Mutations in a minibinder directed at a bacterial DUF3846 domain

A binder at this site on the bacterial DUF3846 domain-containing protein faced a mixed chemical problem. It had to cover nonpolar side chains presented by helices and strands, while also accommodating charged groups and exposed backbone, which give up hydrogen bonds to water when buried.

The target sequence was: MARLYEPSGRDSECTPHNGKKFTLAELQALVGGYIEMVRIPGDAGKRVFFVDEEGRLKKLPPNVRASHIAGQLLVGNAVLCSPKEVD

The starting design, a minibinder of 91 residues, was: EIVLSKKRGYRIESKNLEVVIEGDRARFRAKSPKVLMILSEVMREAKRLKPDVEVSPKRNGYEVDIRDALRVRKEGDSIVIELPNGKVIRL

The two are predicted to dock like this:
Amino acid sequence: MARLYEPSGRDSECTPHNGKKFTLAELQALVGGYIEMVRIPGDAGKRVFFVDEEGRLKKLPPNVRASHIAGQLLVGNAVLCSPKEVD
Amino acid sequence: EIVLSKKRGYRIESKNLEVVIEGDRARFRAKSPKVLMILSEVMREAKRLKPDVEVSPKRNGYEVDIRDALRVRKEGDSIVIELPNGKVIRL
């Protein structure tokens, strides 16, 4: 049940190629760069975001929906998933 | 048994992790998202135990001023990270 949130406000379901766990390469492709993990306060680690670690350097647009969920400014594409969904 | 040294460009690697150490600075690069998540928790704990440590995300990993915040060594095929409270993580 991982979801990709785009700065446009669009969100879509995303699934790993093996049907179970995302690889680094898959997450990098979704965010468009090297990934950084962002914790969601009050979520007890049930979900995390992955974003481009160079998003601010690249001046990627704010992601309003992802920022609201995470409680902090996120920019660019943001992948929301659980720790169980990563390899 | 490799002890961290001030040797320039010193690099250790396992199937899960690469660490490049120069003086009191280390770059940790995760080879999987699960390892990146483990590193994130290690860095969070290191910062809690030593609040003056500098940690920044870099290249699917972290760059860290490691002074007394972490000890890093290779043991067999694994990299061992020791936190200031004696907790050990093997990757």
């Amino acid at each position: 049940m991982a979801r990709l949130y785009e700065p446009s406000g669009r969100d879509s379901e995303c699934t790993p190629h093996n049907g179970k766990k995302f690889t680094l390469a898959e997450l990098q492709a979704l965010v468009g760069g090297y990934i950084e993990m962002v914790r969601i306060p009050g979520d007890a680690g049930k979900r995390v975001f992955f974003v481009d670690e160079e998003g601010r350097l690249k001046k990627l647009p704010p992601n309003v929906r992802a920022s609201h969920i995470a409680g902090q400014l996120l920019v660019g594409n943001a992948v929301l998933c659980s720790p169980k969904e990563v390899d | 048994e490799i002890v961290l040294s001030k040797k320039r460009g010193y690099r250790i690697e396992s199937k899960n992790l690469e660490v490049v150490i120069e003086g009191d600075r280390a770059r940790f690069r995760a080879k999987s998202p699960k390892v990146l998540m483990i590193l994130s928790e290690v860095m969070r704990e290191a910062k809690r135990l030593k609040p003056d440590v500098e940690v920044s995300p870099k290249r699917n990993g972290y760059e860290v001023d490691i002074r007394d915040a972490l000890r890093v060594r290779k043991e067999g095929d694994s990299i061992v990270i020791e936190l200031p409270n004696g907790k050990v993580i093997r990757l």

All structures and effects on binding described here were computed, and none was measured. Each variant was made from the current lead, initially the starting design, and compared with it. Mutations always refer to the binder.

1. S32H and R59K altered two loops. Binder Ser32 had hydrogen-bonded to the backbone of target Asp87, while binder Arg59 had packed against and hydrogen-bonded to target Tyr34, its backbone bonding to target Glu53. The variant ranked lower and was set aside. No reliable bound arrangement emerged, so the loss could not be traced to either mutation.

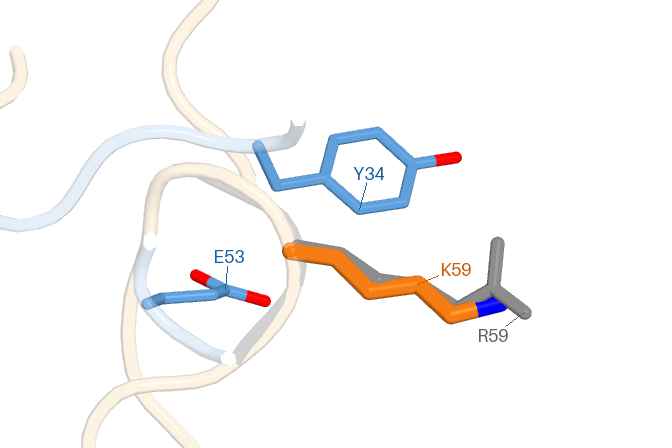
R59K beside target Tyr34 and Glu53, with the old side chain in gray, the new one in orange and target residues in blue. In every panel, a dashed line is a polar contact in that particular model; a bond that most other predictions lack is treated as absent in the text.

2. M37L and E41D lay in the binder's first helix, where Met37 had rested on target Met37, Val48, Phe50 and Pro83, and Glu41 had only grazed target Arg39. Predicted binding was essentially unchanged, and the lead stood. The leucine exchanged target Val48 for Val86, the aspartate formed a salt bridge with target Arg39, and binder Ser40 gained a hydrogen bond to that arginine. Leucine probably covered the nonpolar patch adequately, and the added polar contacts brought no net advantage.

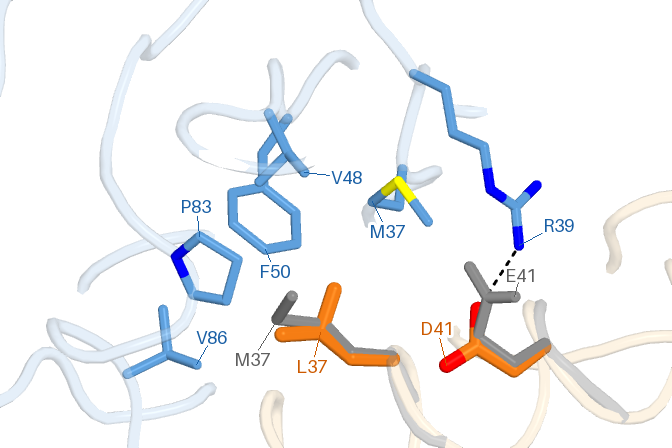
M37L and E41D with target Met37, Arg39, Val48, Phe50, Pro83 and Val86.

3. P33R and S40Q replaced a proline that had nestled against target Thr23, Leu24, Leu27 and Val86, and a serine that had touched target Met37. The variant was far inferior by the score and had no dependable docking. A long, charged arginine would plausibly fit badly among those largely nonpolar residues, although the glutamine may have contributed.

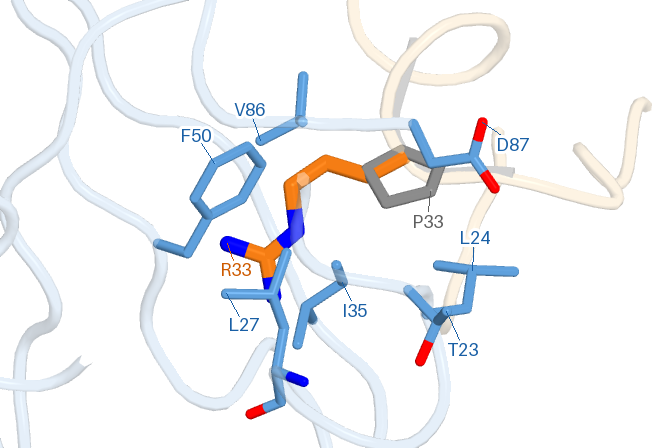
P33R, laid onto the earlier design's pose, with target Thr23, Leu24, Leu27, Ile35, Phe50, Val86 and Asp87.

4. A30S changed a strand residue that had brushed target Leu24, and R59H replaced the arginine engaging target Tyr34 and Glu53. Predicted affinity fell steeply, and the binder could not be placed with confidence. Histidine lacks arginine's reach and is usually neutral, which may have mattered, but the two effects were not separated.

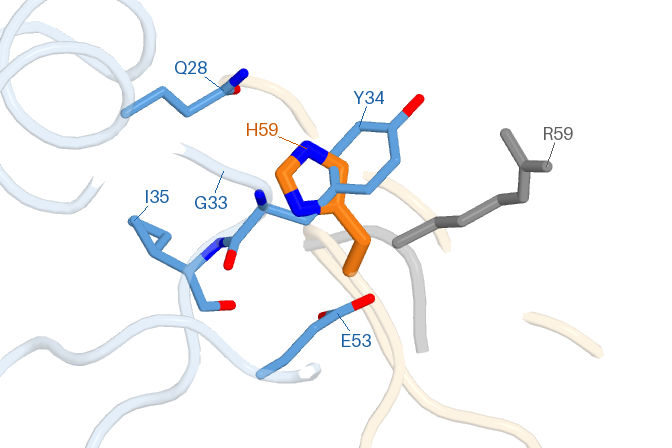
R59H, laid onto the earlier design's pose, with target Gln28, Gly33, Tyr34, Ile35 and Glu53.

5. N60S shortened a binder loop residue that had packed on target Leu24 and Tyr34 and hydrogen-bonded to target Gln28 and the backbone of Ile35, with its own backbone bonding to target Glu53. The variant ranked higher and became the current lead. Serine retained those hydrogen bonds while shedding the packing contacts in this model. The small hydroxyl side chain apparently satisfied the same partners with less crowding.

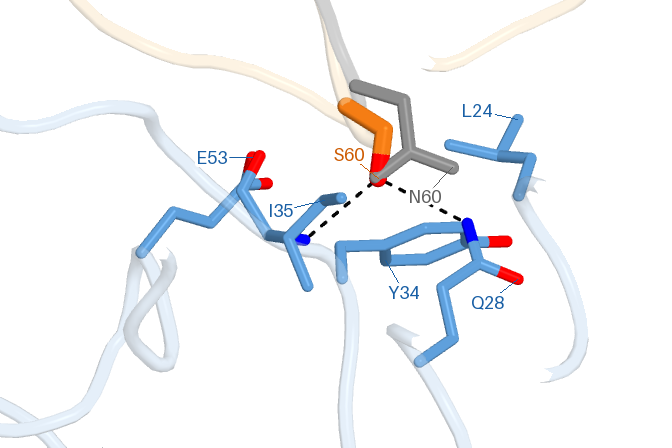
N60S with target Leu24, Gln28, Tyr34, Ile35 and Glu53.

6. K58S replaced a lysine at the fringe of target Glu53, and S60N restored asparagine where serine had bonded to target Gln28, Ile35 and Glu53. Predicted binding was greatly reduced, so Ser60 stayed. The asparagine packed on target Leu24 and Tyr34 again but missed the bond to Gln28, while binder Ser58 remained peripheral. Binder Lys34 also moved away from the like-charged target Lys21. Reversing the previous gain probably explained part of the loss, with an uncertain share due to K58S.

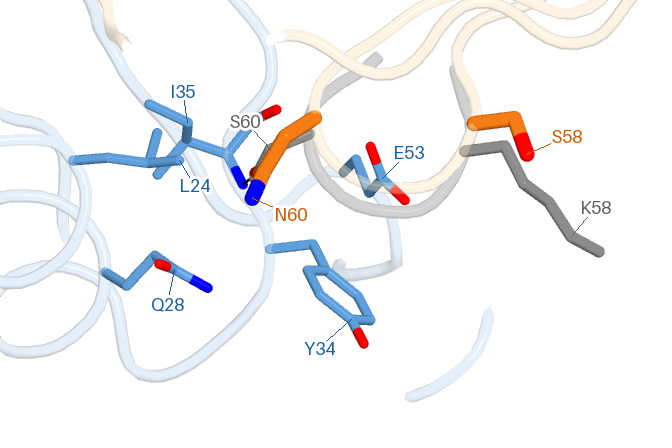
S60N and K58S with target Leu24, Gln28, Tyr34, Ile35 and Glu53.

7. S40N enlarged the serine lying on target Met37, and D65A removed a charge that had no persistent contact with the target. The variant ranked about level with the lead, which was retained. Binder Asn40 kept the methionine contact and added a hydrogen bond to target Arg39, while Ala65 stayed clear of the target. Such a bond may do little more than replace one to water.

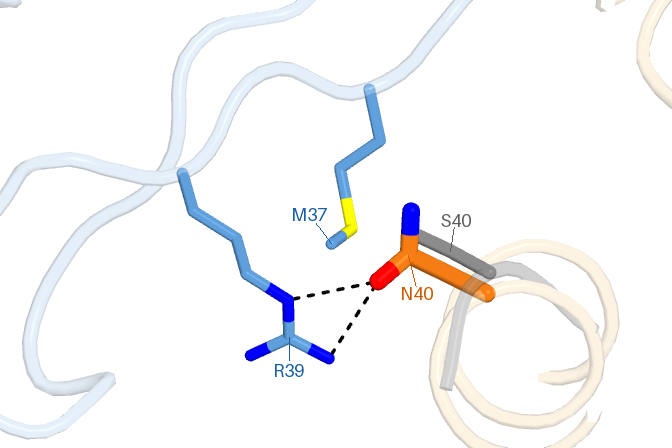
S40N with target Met37 and Arg39.

8. E41D shortened a glutamate that, in the current lead, formed a salt bridge with target Arg39; R59K replaced the arginine contacting target Tyr34 and Glu53. Predicted affinity held steady, and neither mutation was adopted. Aspartate preserved the salt bridge. Lysine kept the packing on Tyr34 and the backbone bond to Glu53, but lost the hydrogen bond to the tyrosine. That bond therefore seemed dispensable, and suspicion for variant 1 shifted toward S32H, although the backgrounds differed.

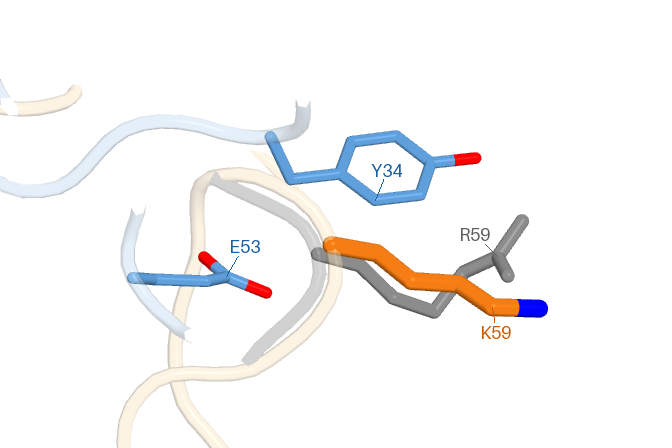
R59K with target Tyr34 and Glu53.

9. M37W put a large aromatic ring where methionine had touched target Met37, Phe50 and Pro83, and P57N replaced a proline resting on target Glu36. The score was comparable, leaving the lead in place. Tryptophan contacted target Met37, Val48, Ser82, Pro83 and Val86 but not Phe50, and the asparagine still lay against Glu36. Binder Lys34 again drew away from target Lys21. The patch seemed open enough to accept extra bulk without rewarding it.

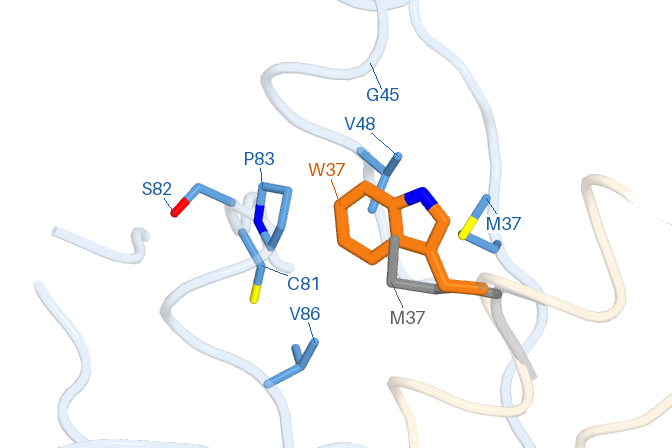
M37W with target Met37, Gly45, Val48, Cys81, Ser82, Pro83 and Val86.

10. R59Q removed the positive charge beside target Tyr34 and Glu53, and G61Q added a side chain to a glycine that had scarcely reached Glu53. The variant ranked far lower, with no trustworthy model of the complex. Either the lost charge or a distortion of the binder's loop could have been responsible.

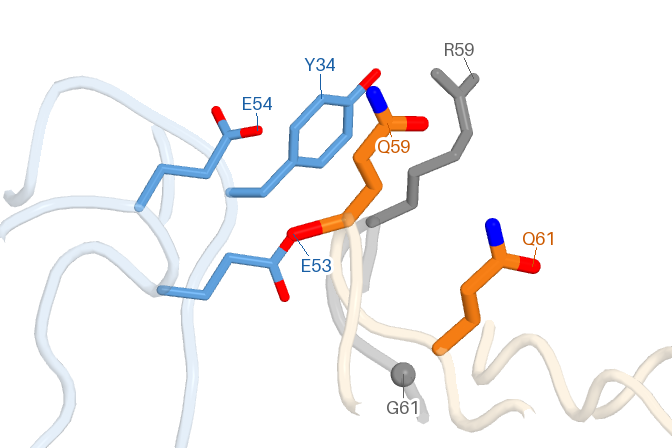
R59Q and G61Q with target Tyr34, Glu53 and Glu54.

11. G61S was tested alone, at the same strand position on the margin of target Glu53. Predicted affinity dropped sharply, and no convincing pose was found. So slight a contact could not explain this. Glycine permits backbone angles and tight packing that other residues resist, and may have been needed to shape the adjoining binder loop. This could also account for variant 10.

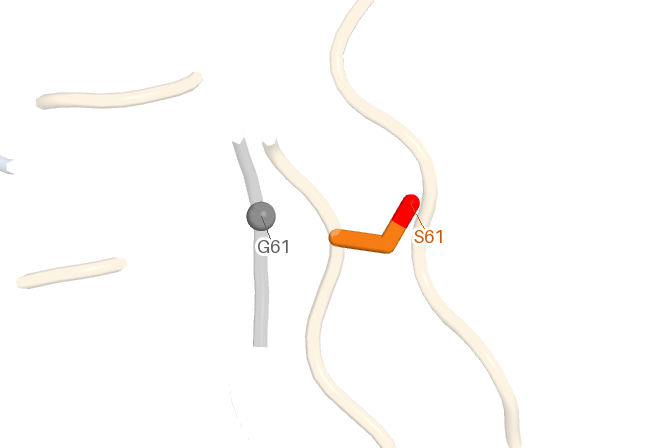
G61S, with no target residue close enough to be drawn.

12. P57R replaced the proline against target Glu36, and R59I put a branched hydrocarbon in place of the arginine at target Tyr34 and Glu53. The result was far inferior by the score, and its placement was uncertain. A positive charge moved two positions along the chain evidently did not substitute for Arg59, though either mutation might have disturbed the loop.

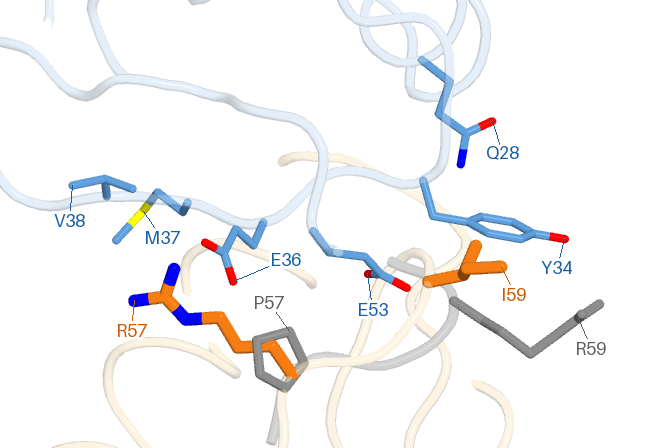
P57R and R59I, laid onto the earlier design's pose, with target Gln28, Tyr34, Glu36, Met37, Val38 and Glu53.

13. A30S, at the edge of target Leu24, was combined with S60E, at the serine bonded to target Gln28, Ile35 and Glu53. Predicted binding was severely reduced, and no reliable interface remained to inspect. Glutamate was probably too long for the serine's site and brought a charge near target Glu53. However, A30S had also been present in variant 4 and could not be cleared.

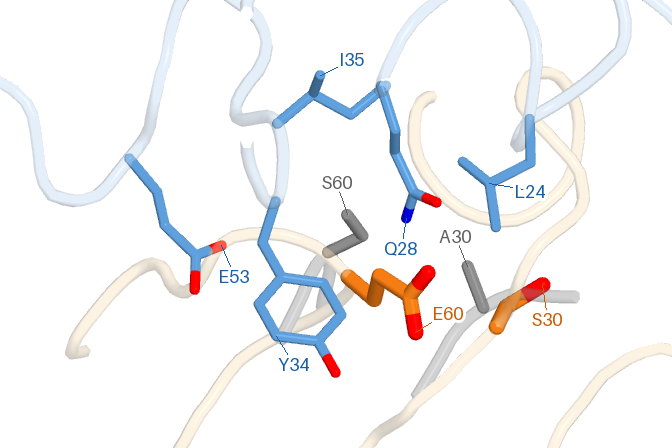
S60E and A30S, laid onto the earlier design's pose, with target Leu24, Gln28, Tyr34, Ile35 and Glu53.

14. K58Y replaced the lysine that had skimmed target Glu53, and E82Q neutralized a strand residue with no lasting target contact. Predicted affinity rose, and this variant became the current lead with both mutations. The tyrosine still hardly touched Glu53 and the glutamine stayed off the interface, but binder Pro57 now packed on target Glu53. A subtle repositioning of the loop was possible, though the contacts neither explained the gain well nor singled out one mutation.

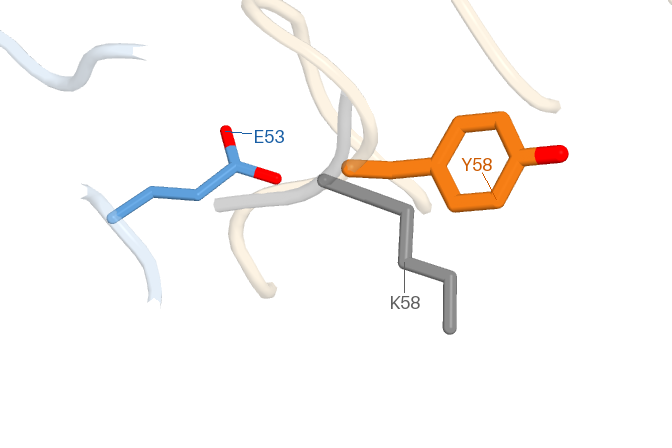
K58Y with target Glu53.

15. P33H replaced the proline lying against target Thr23, Leu24, Leu27, Val86 and Asp87, while E41Q removed the charge paired with target Arg39. The variant ranked much lower and lacked a credible pose. As in variant 3, a larger polar residue at position 33 may have been unable to occupy the proline's niche, but loss of the salt bridge could also have counted.

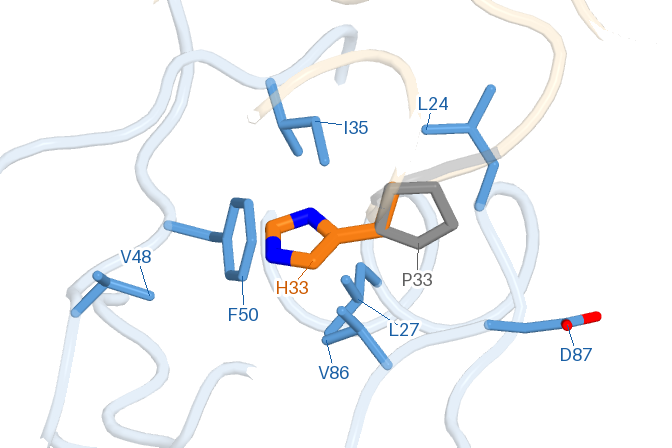
P33H, laid onto the earlier design's pose, with target Leu24, Leu27, Ile35, Val48, Phe50, Val86 and Asp87.

16. I21L exchanged isomeric side chains in a binder strand that made no regular contact with the target at this position. Predicted binding was about the same, and isoleucine was kept. The leucine likewise stayed out of the interface, consistent with a conservative change that the fold could absorb.

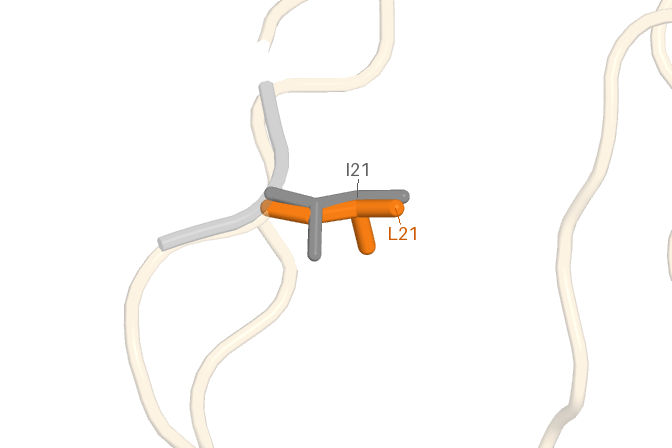
I21L, with no target residue near enough to be shown.

17. S32M replaced the serine bonded to the backbone of target Asp87, and R44G removed an arginine that had packed against the like-charged target Arg39. The ranking hardly moved, and the lead stood. Methionine packed on Asp87 in place of the hydrogen bond, and glycine made no steady contact. Neither original side chain appeared essential, although relief of charge repulsion could have masked a loss elsewhere.

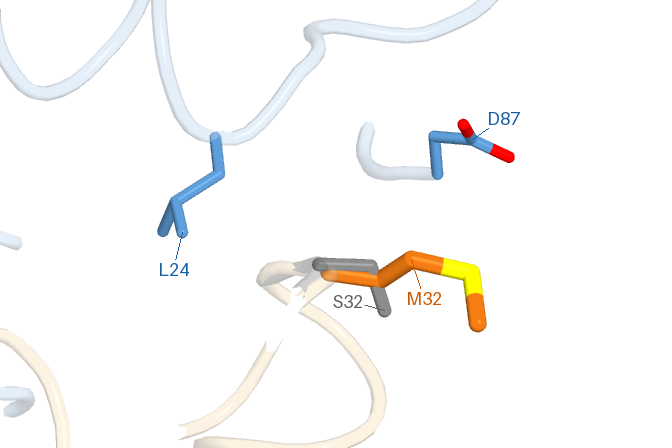
S32M with target Leu24 and Asp87.

18. S60D introduced a carboxylate where serine, in this lead, packed on target Leu24 and bonded to target Gln28, Ile35 and Glu53. The variant was inferior by the score and was dropped. Aspartate kept the contacts with Leu24, Gln28 and Ile35, and added packing on Tyr34 and a backbone-to-backbone bond with Ile35. However, binder residues 57, 59 and 60 all lost their contacts with target Glu53, and binder Pro33 left target Asp87. Repulsion between the carboxylates may have displaced the loop from Glu53.

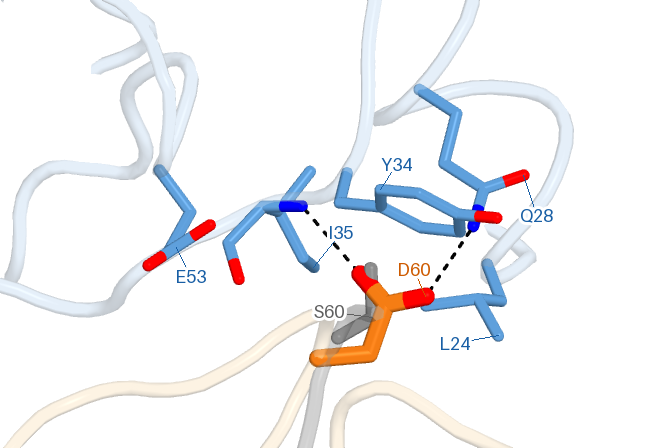
S60D with target Leu24, Gln28, Tyr34, Ile35 and Glu53.

19. S60L placed a nonpolar side chain at the same serine, amid target Leu24, Gln28, Ile35 and Glu53. Predicted affinity fell a long way, and the bound arrangement became unreliable. Leucine could not supply the side-chain hydrogen bonds and was probably too bulky for the space.

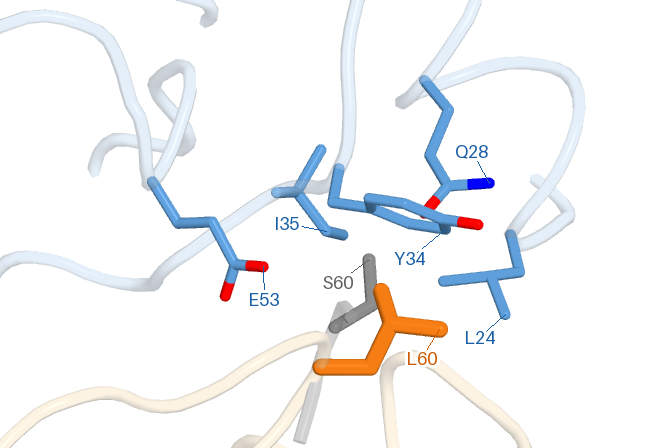
S60L with target Leu24, Gln28, Tyr34, Ile35 and Glu53.

The best design overall was variant 14, carrying K58Y, N60S and E82Q. It ranked far above the starting design, and its interface was predicted with confidence.

Its sequence was: EIVLSKKRGYRIESKNLEVVIEGDRARFRAKSPKVLMILSEVMREAKRLKPDVEVSPYRSGYEVDIRDALRVRKEGDSIVIQLPNGKVIRL

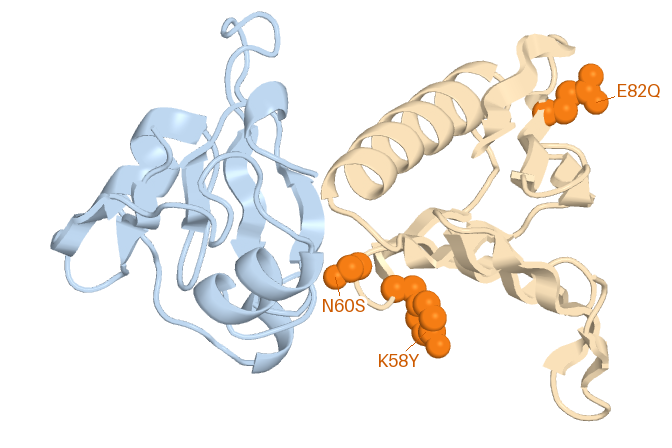
The final complex, with the target in pale blue, the binder in pale orange and side chains that differ from the start as orange spheres.

The predictions favored an interface carried by the binder's first helix and the loop around position 60. In the helix, they favored compact Pro33 against target Leu24, Leu27 and Val86, with Leu36 on target Ile35 and Phe50, and the backbone of Lys34 bonded to target Asp87. Position 37 suited a hydrophobic side chain, with methionine, leucine and tryptophan all accommodated. Either acidic residue at position 41 could pair with target Arg39, although extra polar contacts to that arginine brought no evident gain.

In the loop, the predictions favored a small, neutral hydrogen-bonding residue at position 60, serine being the best tested, to meet target Gln28 and the backbone of Ile35. They also favored glycine at 61 and a long, positive side chain at 59, lying on target Tyr34 while the loop backbone bonded to target Glu53. Tyr58 and Gln82 helped as a pair, for reasons that remained unclear. The changes most clearly disfavored were an acidic or bulky residue at 60 and even a small side chain at 61. Large polar residues at 33 and uncharged residues at 59 also appeared best avoided, although these were only ever tested alongside a second mutation.